Interviewer: The target is a DUF7768 domain-containing protein from Bacillota, possibly a single domain of it: MQDRKLIYIASPLKGDIERNIRRATGYCRYVYAQGGIPLAPHVIFTQFLEDGIPADREAGRAMGLTLLAKCQELWAFGEPVSEGMKAEIAAAEAKGIKVRRFNNRCEPLEM

The starting nanobody, numbered sequentially along its chain, is: EVQLVESGGGLVQPGGSLTLSCAASGSTSNIFSMAWYRQAPGKKRELVAGIFFFDDTDYMDSVKGRFTISRDNAKNSVYLQMNSLRAEDTAVYYCAAKVVTPPPDTLYWGQGTLVTVSS

Every structure and binding effect discussed here is predicted by computation rather than measured.

What does F32R do?

Designer: The binder's Phe32, in CDR1, rests against the target's Arg29, Tyr30 and Cys106. Arginine there is predicted to be damaging. Its placement is too uncertain to describe contacts, but a positive charge beside Arg29 is plausibly unwelcome. The starting design remains the current lead.

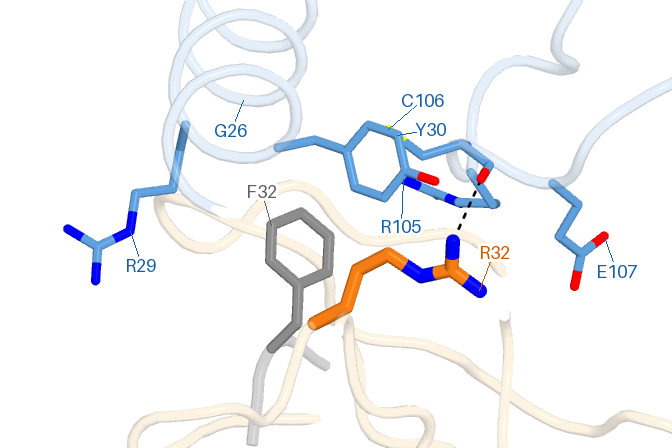
F32R, with the old side chain gray, the new one orange, and target residues including Arg29, Tyr30 and Cys106 blue. Each close-up shows one of several predicted models, with close polar atoms joined by dashes; the discussion ignores those that don't recur across predictions.

Interviewer: And V100N, in CDR3?

Designer: Val100 nestles among the target's Tyr30, Ala33 and Gln34. The substitution is predicted to diminish binding, so valine stays. No reliable pose emerges, though a polar amide may be a poor match for the ring and methyl group of that patch.

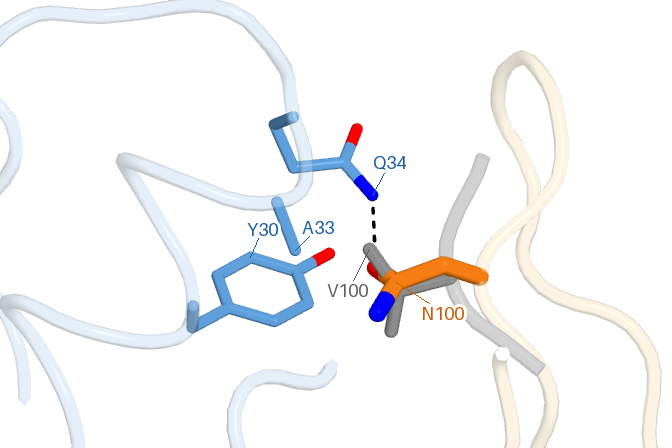
V100N beside the target's Tyr30, Ala33 and Gln34.

Interviewer: What about F53L?

Designer: Phe53, in CDR2, lies against the target's Arg29. Leucine is predicted to be tolerated, and the current lead stands. It still meets Arg29, suggesting that an aromatic ring is dispensable here. Elsewhere, the binder's Phe54 loses contact with target Gly26, and its Asp58 loses a salt bridge to target Arg19.

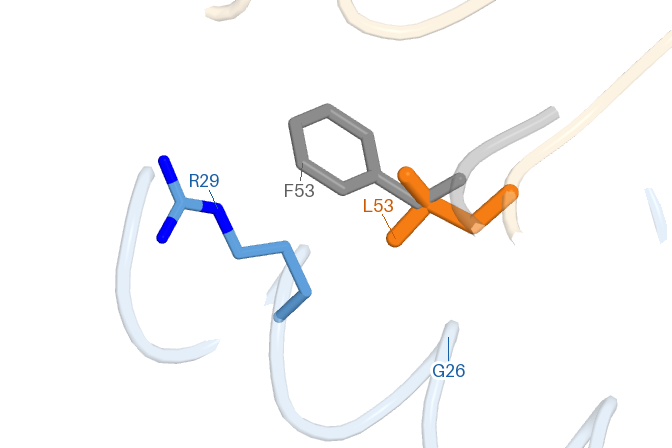
F53L with the target's Gly26 and Arg29.

Interviewer: How does P103G fare?

Designer: Pro103, in CDR3, only grazes the target's Gln34. Glycine is predicted to boost binding, and this variant becomes the current lead. The backbone at 103 now hydrogen-bonds to Gln34. Glycine is more flexible than proline and has the backbone NH that proline lacks, and either difference could allow that bond.

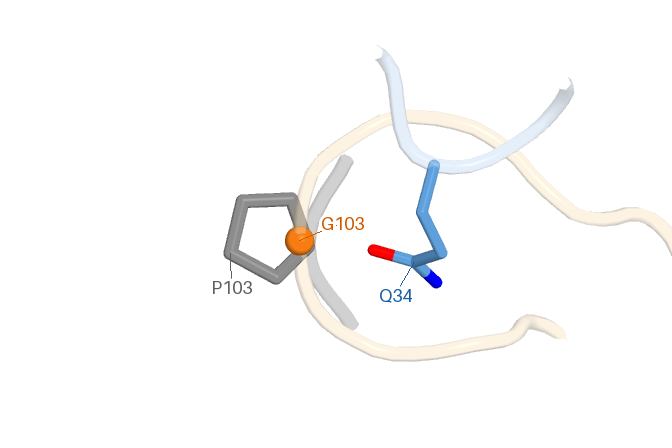
P103G next to the target's Gln34.

Interviewer: What happens with D56I?

Designer: Asp56, in CDR2, forms salt bridges with the target's Arg19 and Arg23. The substitution is predicted to be neutral and is not carried forward. Isoleucine leans on the target's Arg22 and Arg23 instead. Arginine has a hydrocarbon stem as well as a charged tip, so packing may compensate for the lost charge pairing.

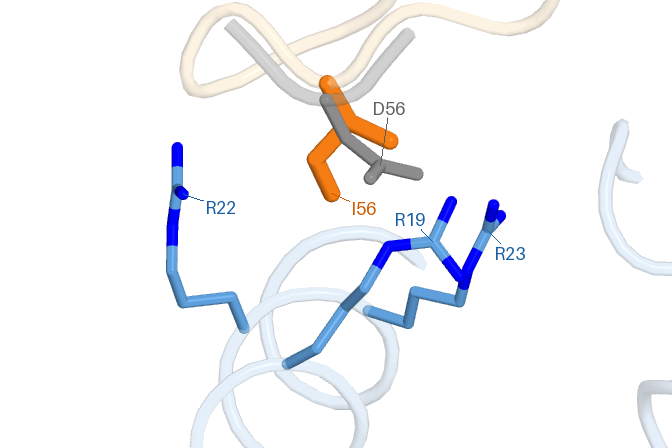
D56I among the target's Arg19, Arg22 and Arg23.

Interviewer: And F52M, in the same loop?

Designer: Phe52 presses against Arg105, in a loop of the target. Methionine is predicted to be highly advantageous, and it joins P103G in the current lead. It keeps the Arg105 contact, while the binder's Asp56 gains packing against target Arg23. A flexible chain may fit better than a rigid ring, although the contacts hardly explain so large a gain.

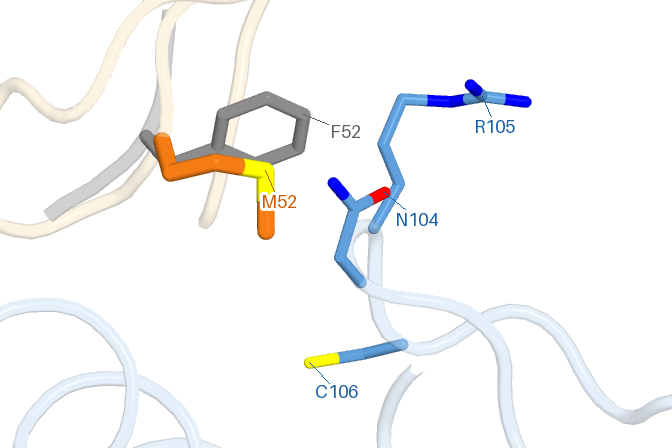
F52M alongside the target's Asn104, Arg105 and Cys106.

Interviewer: What comes of L107K?

Designer: The binder's Leu107, in CDR3, has no persistent contact with the target. Lysine is predicted to leave binding about the same, so leucine stays. The new side chain just brushes the target's Glu107, probably too lightly for the opposite charges to matter.

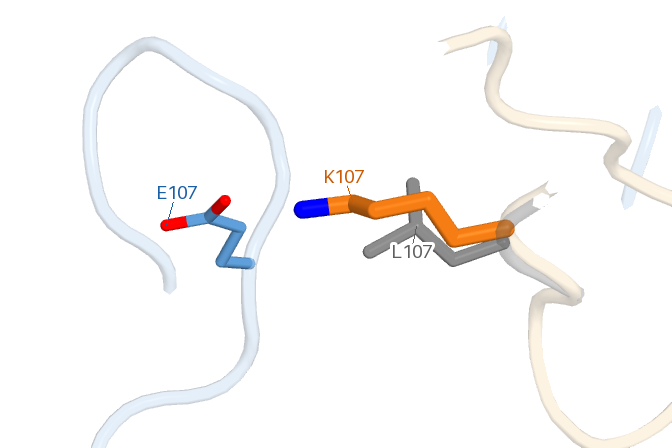
L107K near the target's Glu107.

Interviewer: What is the effect of M52D?

Designer: In the current lead, Met52 rests on the target's Arg105. Aspartate is predicted to be severely deleterious, and methionine is retained. Asp52 finds no lasting partner, and the binder's Asp56 stops packing against target Arg23. Despite the nearby positive charge, this position seems to need a longer, nonpolar side chain.

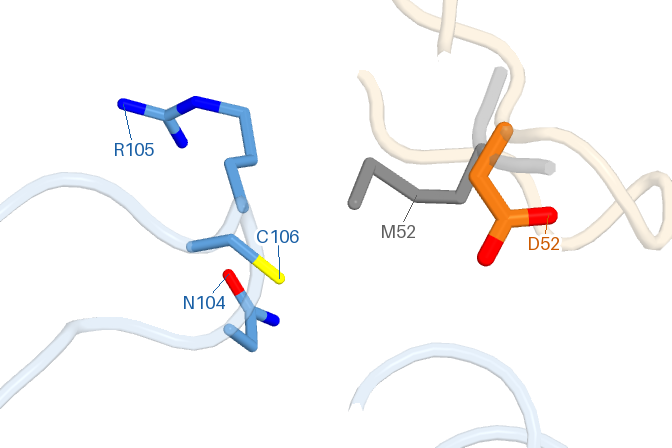
M52D with the target's Asn104, Arg105 and Cys106.

Interviewer: How about K98N?

Designer: Lys98, in CDR3, hydrogen-bonds to the backbone of the target's Arg105 and Cys106. This variant is predicted to diminish binding sharply and is set aside. Asparagine no longer engages the target, presumably because it is too short. A new salt bridge from binder Asp58 to target Arg105 apparently cannot make up for that.

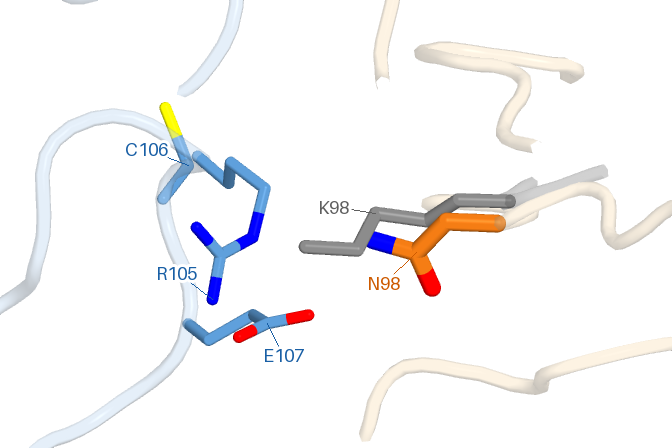
K98N beside the target's Arg105, Cys106 and Glu107.

Interviewer: And P104R?

Designer: Pro104, also in CDR3, makes no sustained target contact. Arginine is predicted to be tolerated, leaving the current lead unchanged. It skims the target's Gln34, while the binder's Thr101 loses its backbone hydrogen bond to that residue. The side chain at 104 probably contributes little.

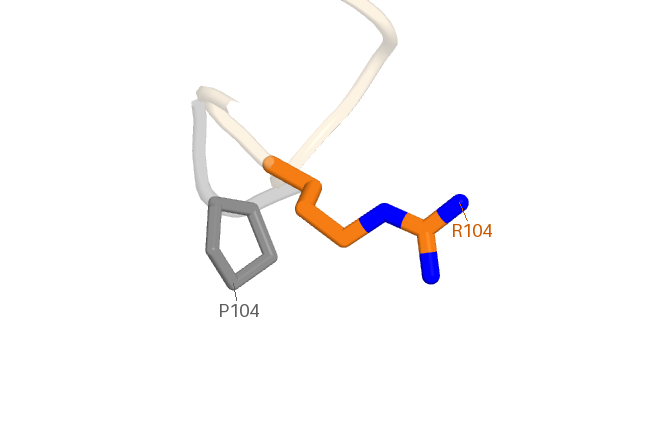
P104R, with no target residue close enough to be drawn.

Interviewer: What does V100I do?

Designer: Val100 sits against the target's helix at Tyr30, Ala33 and Gln34. Adding a single carbon is predicted to be very damaging, so valine stays. Isoleucine touches the same residues, but the binder's Asp105 no longer packs against target Tyr30. The space may be so snug that extra bulk displaces a neighbour.

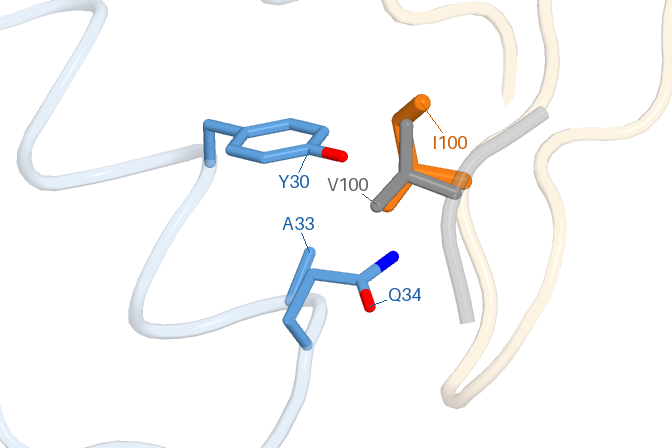
V100I among the target's Tyr30, Ala33 and Gln34.

Interviewer: How does F32M compare with the current lead?

Designer: Phe32 spans Arg29 and Tyr30 in the target's helix and Cys106 in its loop. Methionine is predicted to diminish binding greatly and is not kept. It holds on to Arg29 and Tyr30 but loses Cys106, which suggests that the broad ring is needed to bridge helix and loop.

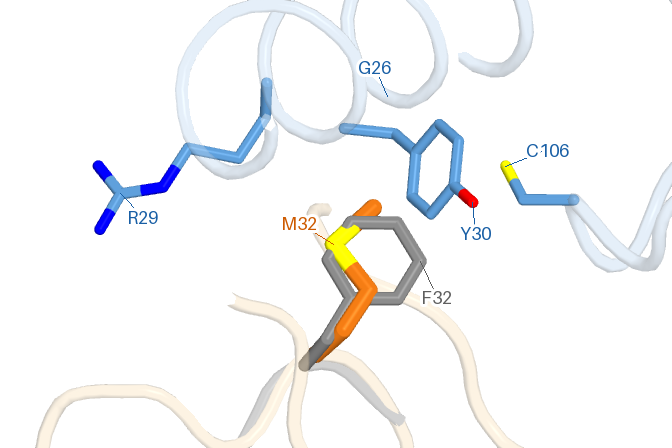
F32M with the target's Gly26, Arg29, Tyr30 and Cys106.

Interviewer: What about K98L?

Designer: Lys98 donates hydrogen bonds to the target's backbone at Arg105 and Cys106. Leucine is predicted to be strongly deleterious, so lysine remains. Leu98 makes only glancing contact with Arg105, and binder Asp56 loses its packing on target Arg23. Taken with the asparagine variant, this implies that the position needs both reach and a hydrogen-bond donor.

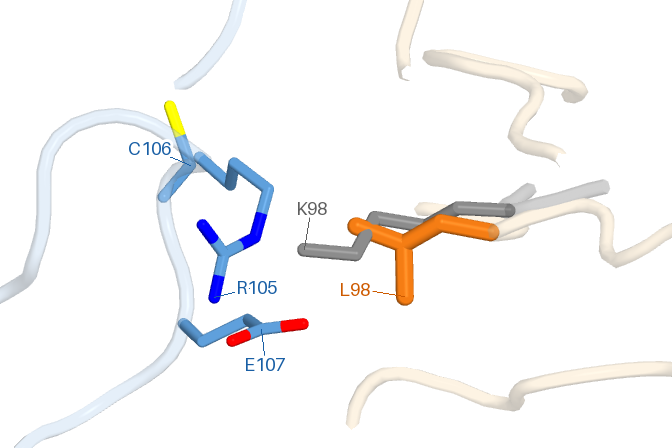
K98L near the target's Arg105, Cys106 and Glu107.

Interviewer: And D105V?

Designer: The binder's Asp105, in CDR3, hydrogen-bonds to the target's Tyr30 and Gln34 and also lies against that tyrosine. Valine is predicted to be highly damaging and is dropped. It scarcely reaches either residue, and its side chain cannot accept hydrogen bonds. That loss seems to outweigh a new salt bridge from binder Lys98 to target Glu107 and new packing of binder Pro102 on target Gly35.

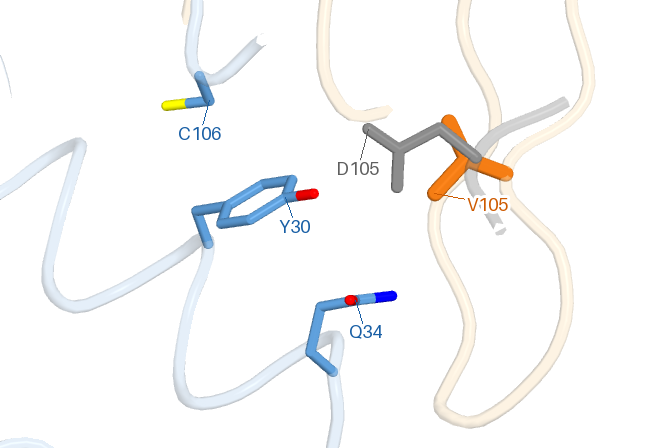
D105V beside the target's Tyr30, Gln34 and Cys106.

Interviewer: What happens with F32E?

Designer: The ring of Phe32 contacts the target's Arg29, Tyr30 and Cys106. Glutamate is predicted to diminish binding steeply, so the current lead stands. It forms a salt bridge with Arg29, hydrogen-bonds to the backbone of Tyr30 and packs against that residue, but it misses Cys106. The polar bonds probably cannot repay the cost of losing the ring and stripping water from a charge.

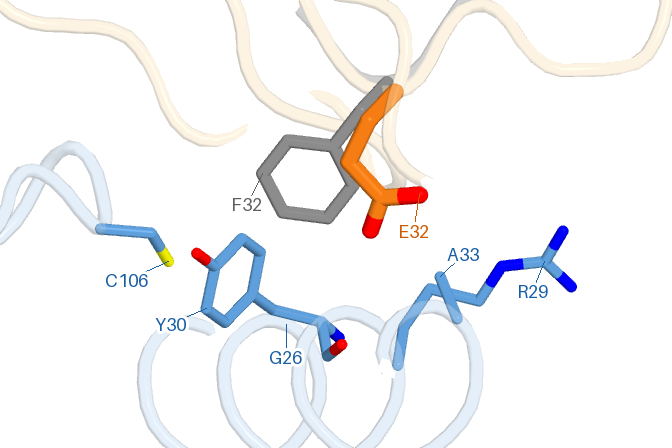
F32E with target residues including Arg29, Tyr30 and Cys106.

Interviewer: How does P102Y fare?

Designer: Pro102, in CDR3, leans on the target's Gln34. The substitution is predicted to be deleterious, and proline stays. Tyrosine packs against the target's Gln34 and Gly35 and hydrogen-bonds to its Arg4, but binder Thr101 loses its backbone bond to Gln34. That bond also disappears in the neutral P104R variant, so the cost may lie more in how Pro102 shapes the loop.

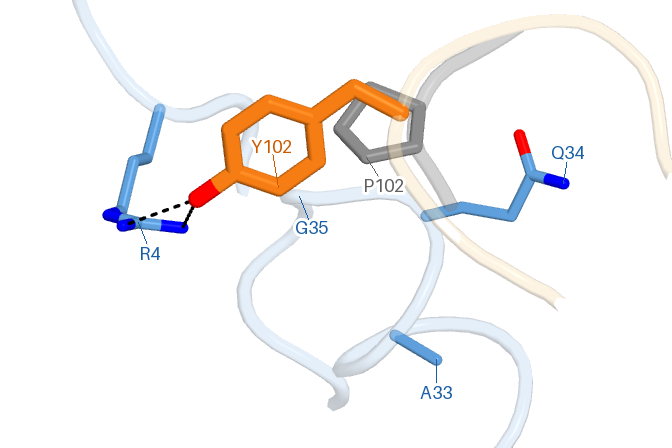
P102Y alongside the target's Arg4, Ala33, Gln34 and Gly35.

Interviewer: And F53P?

Designer: Phe53 rests on the target's Arg29. Proline is predicted to be beneficial and enters the current lead. It touches the target's Gly26 as well as Arg29. Its compact ring may settle where glycine leaves room on the helix, and it may also steady CDR2.

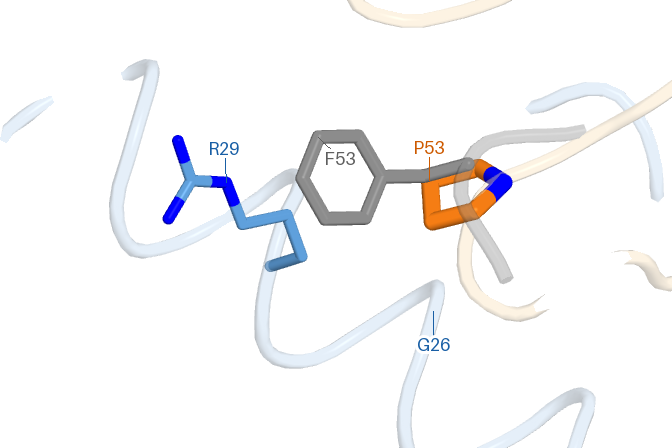
F53P next to the target's Gly26 and Arg29.

Interviewer: Which variant ranks highest overall?

Designer: The one carrying F52M+F53P+P103G. It is predicted to bind far better than the starting design, and its interface is modelled with confidence. Its sequence is: EVQLVESGGGLVQPGGSLTLSCAASGSTSNIFSMAWYRQAPGKKRELVAGIMPFDDTDYMDSVKGRFTISRDNAKNSVYLQMNSLRAEDTAVYYCAAKVVTPGPDTLYWGQGTLVTVSS

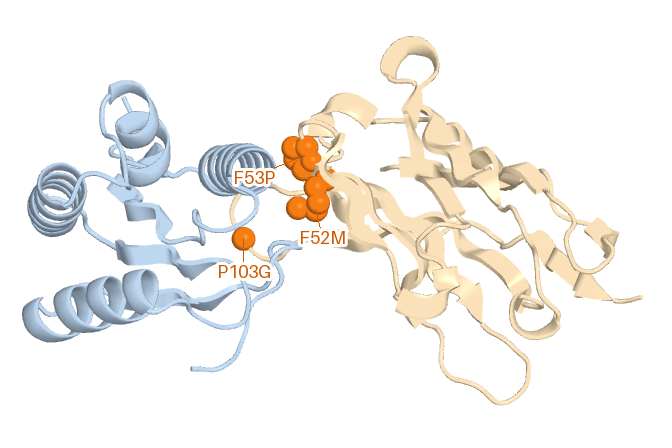
The final complex, with the target pale blue, the binder pale orange, and the residues changed by F52M+F53P+P103G as orange spheres.

Interviewer: So what does this target want from a binder?

Designer: The predictions favor a close fit to both the target's helix around Arg29 and Tyr30 and its loop around Arg105. On the binder, that means phenylalanine at 32 to bridge them, a long donor such as lysine at 98, small nonpolar valine at 100, and an acceptor such as aspartate at 105. In CDR2 they favor flexible, nonpolar methionine at 52 and compact proline at 53. Near the target's Gln34, they prefer proline at binder position 102 and glycine at 103.

The binder's Asp56 and Asp58 pair with arginines on the helix, though isoleucine is tolerated at 56, and positions 104 and 107 appear permissive. The predictions argue against a charge or methionine at 32, aspartate at 52, shorter side chains at 98, added bulk or polarity at 100, tyrosine at 102 and valine at 105. Beside the target's Arg29 and Arg105, they favor well-fitted nonpolar packing over simply supplying the opposite charge.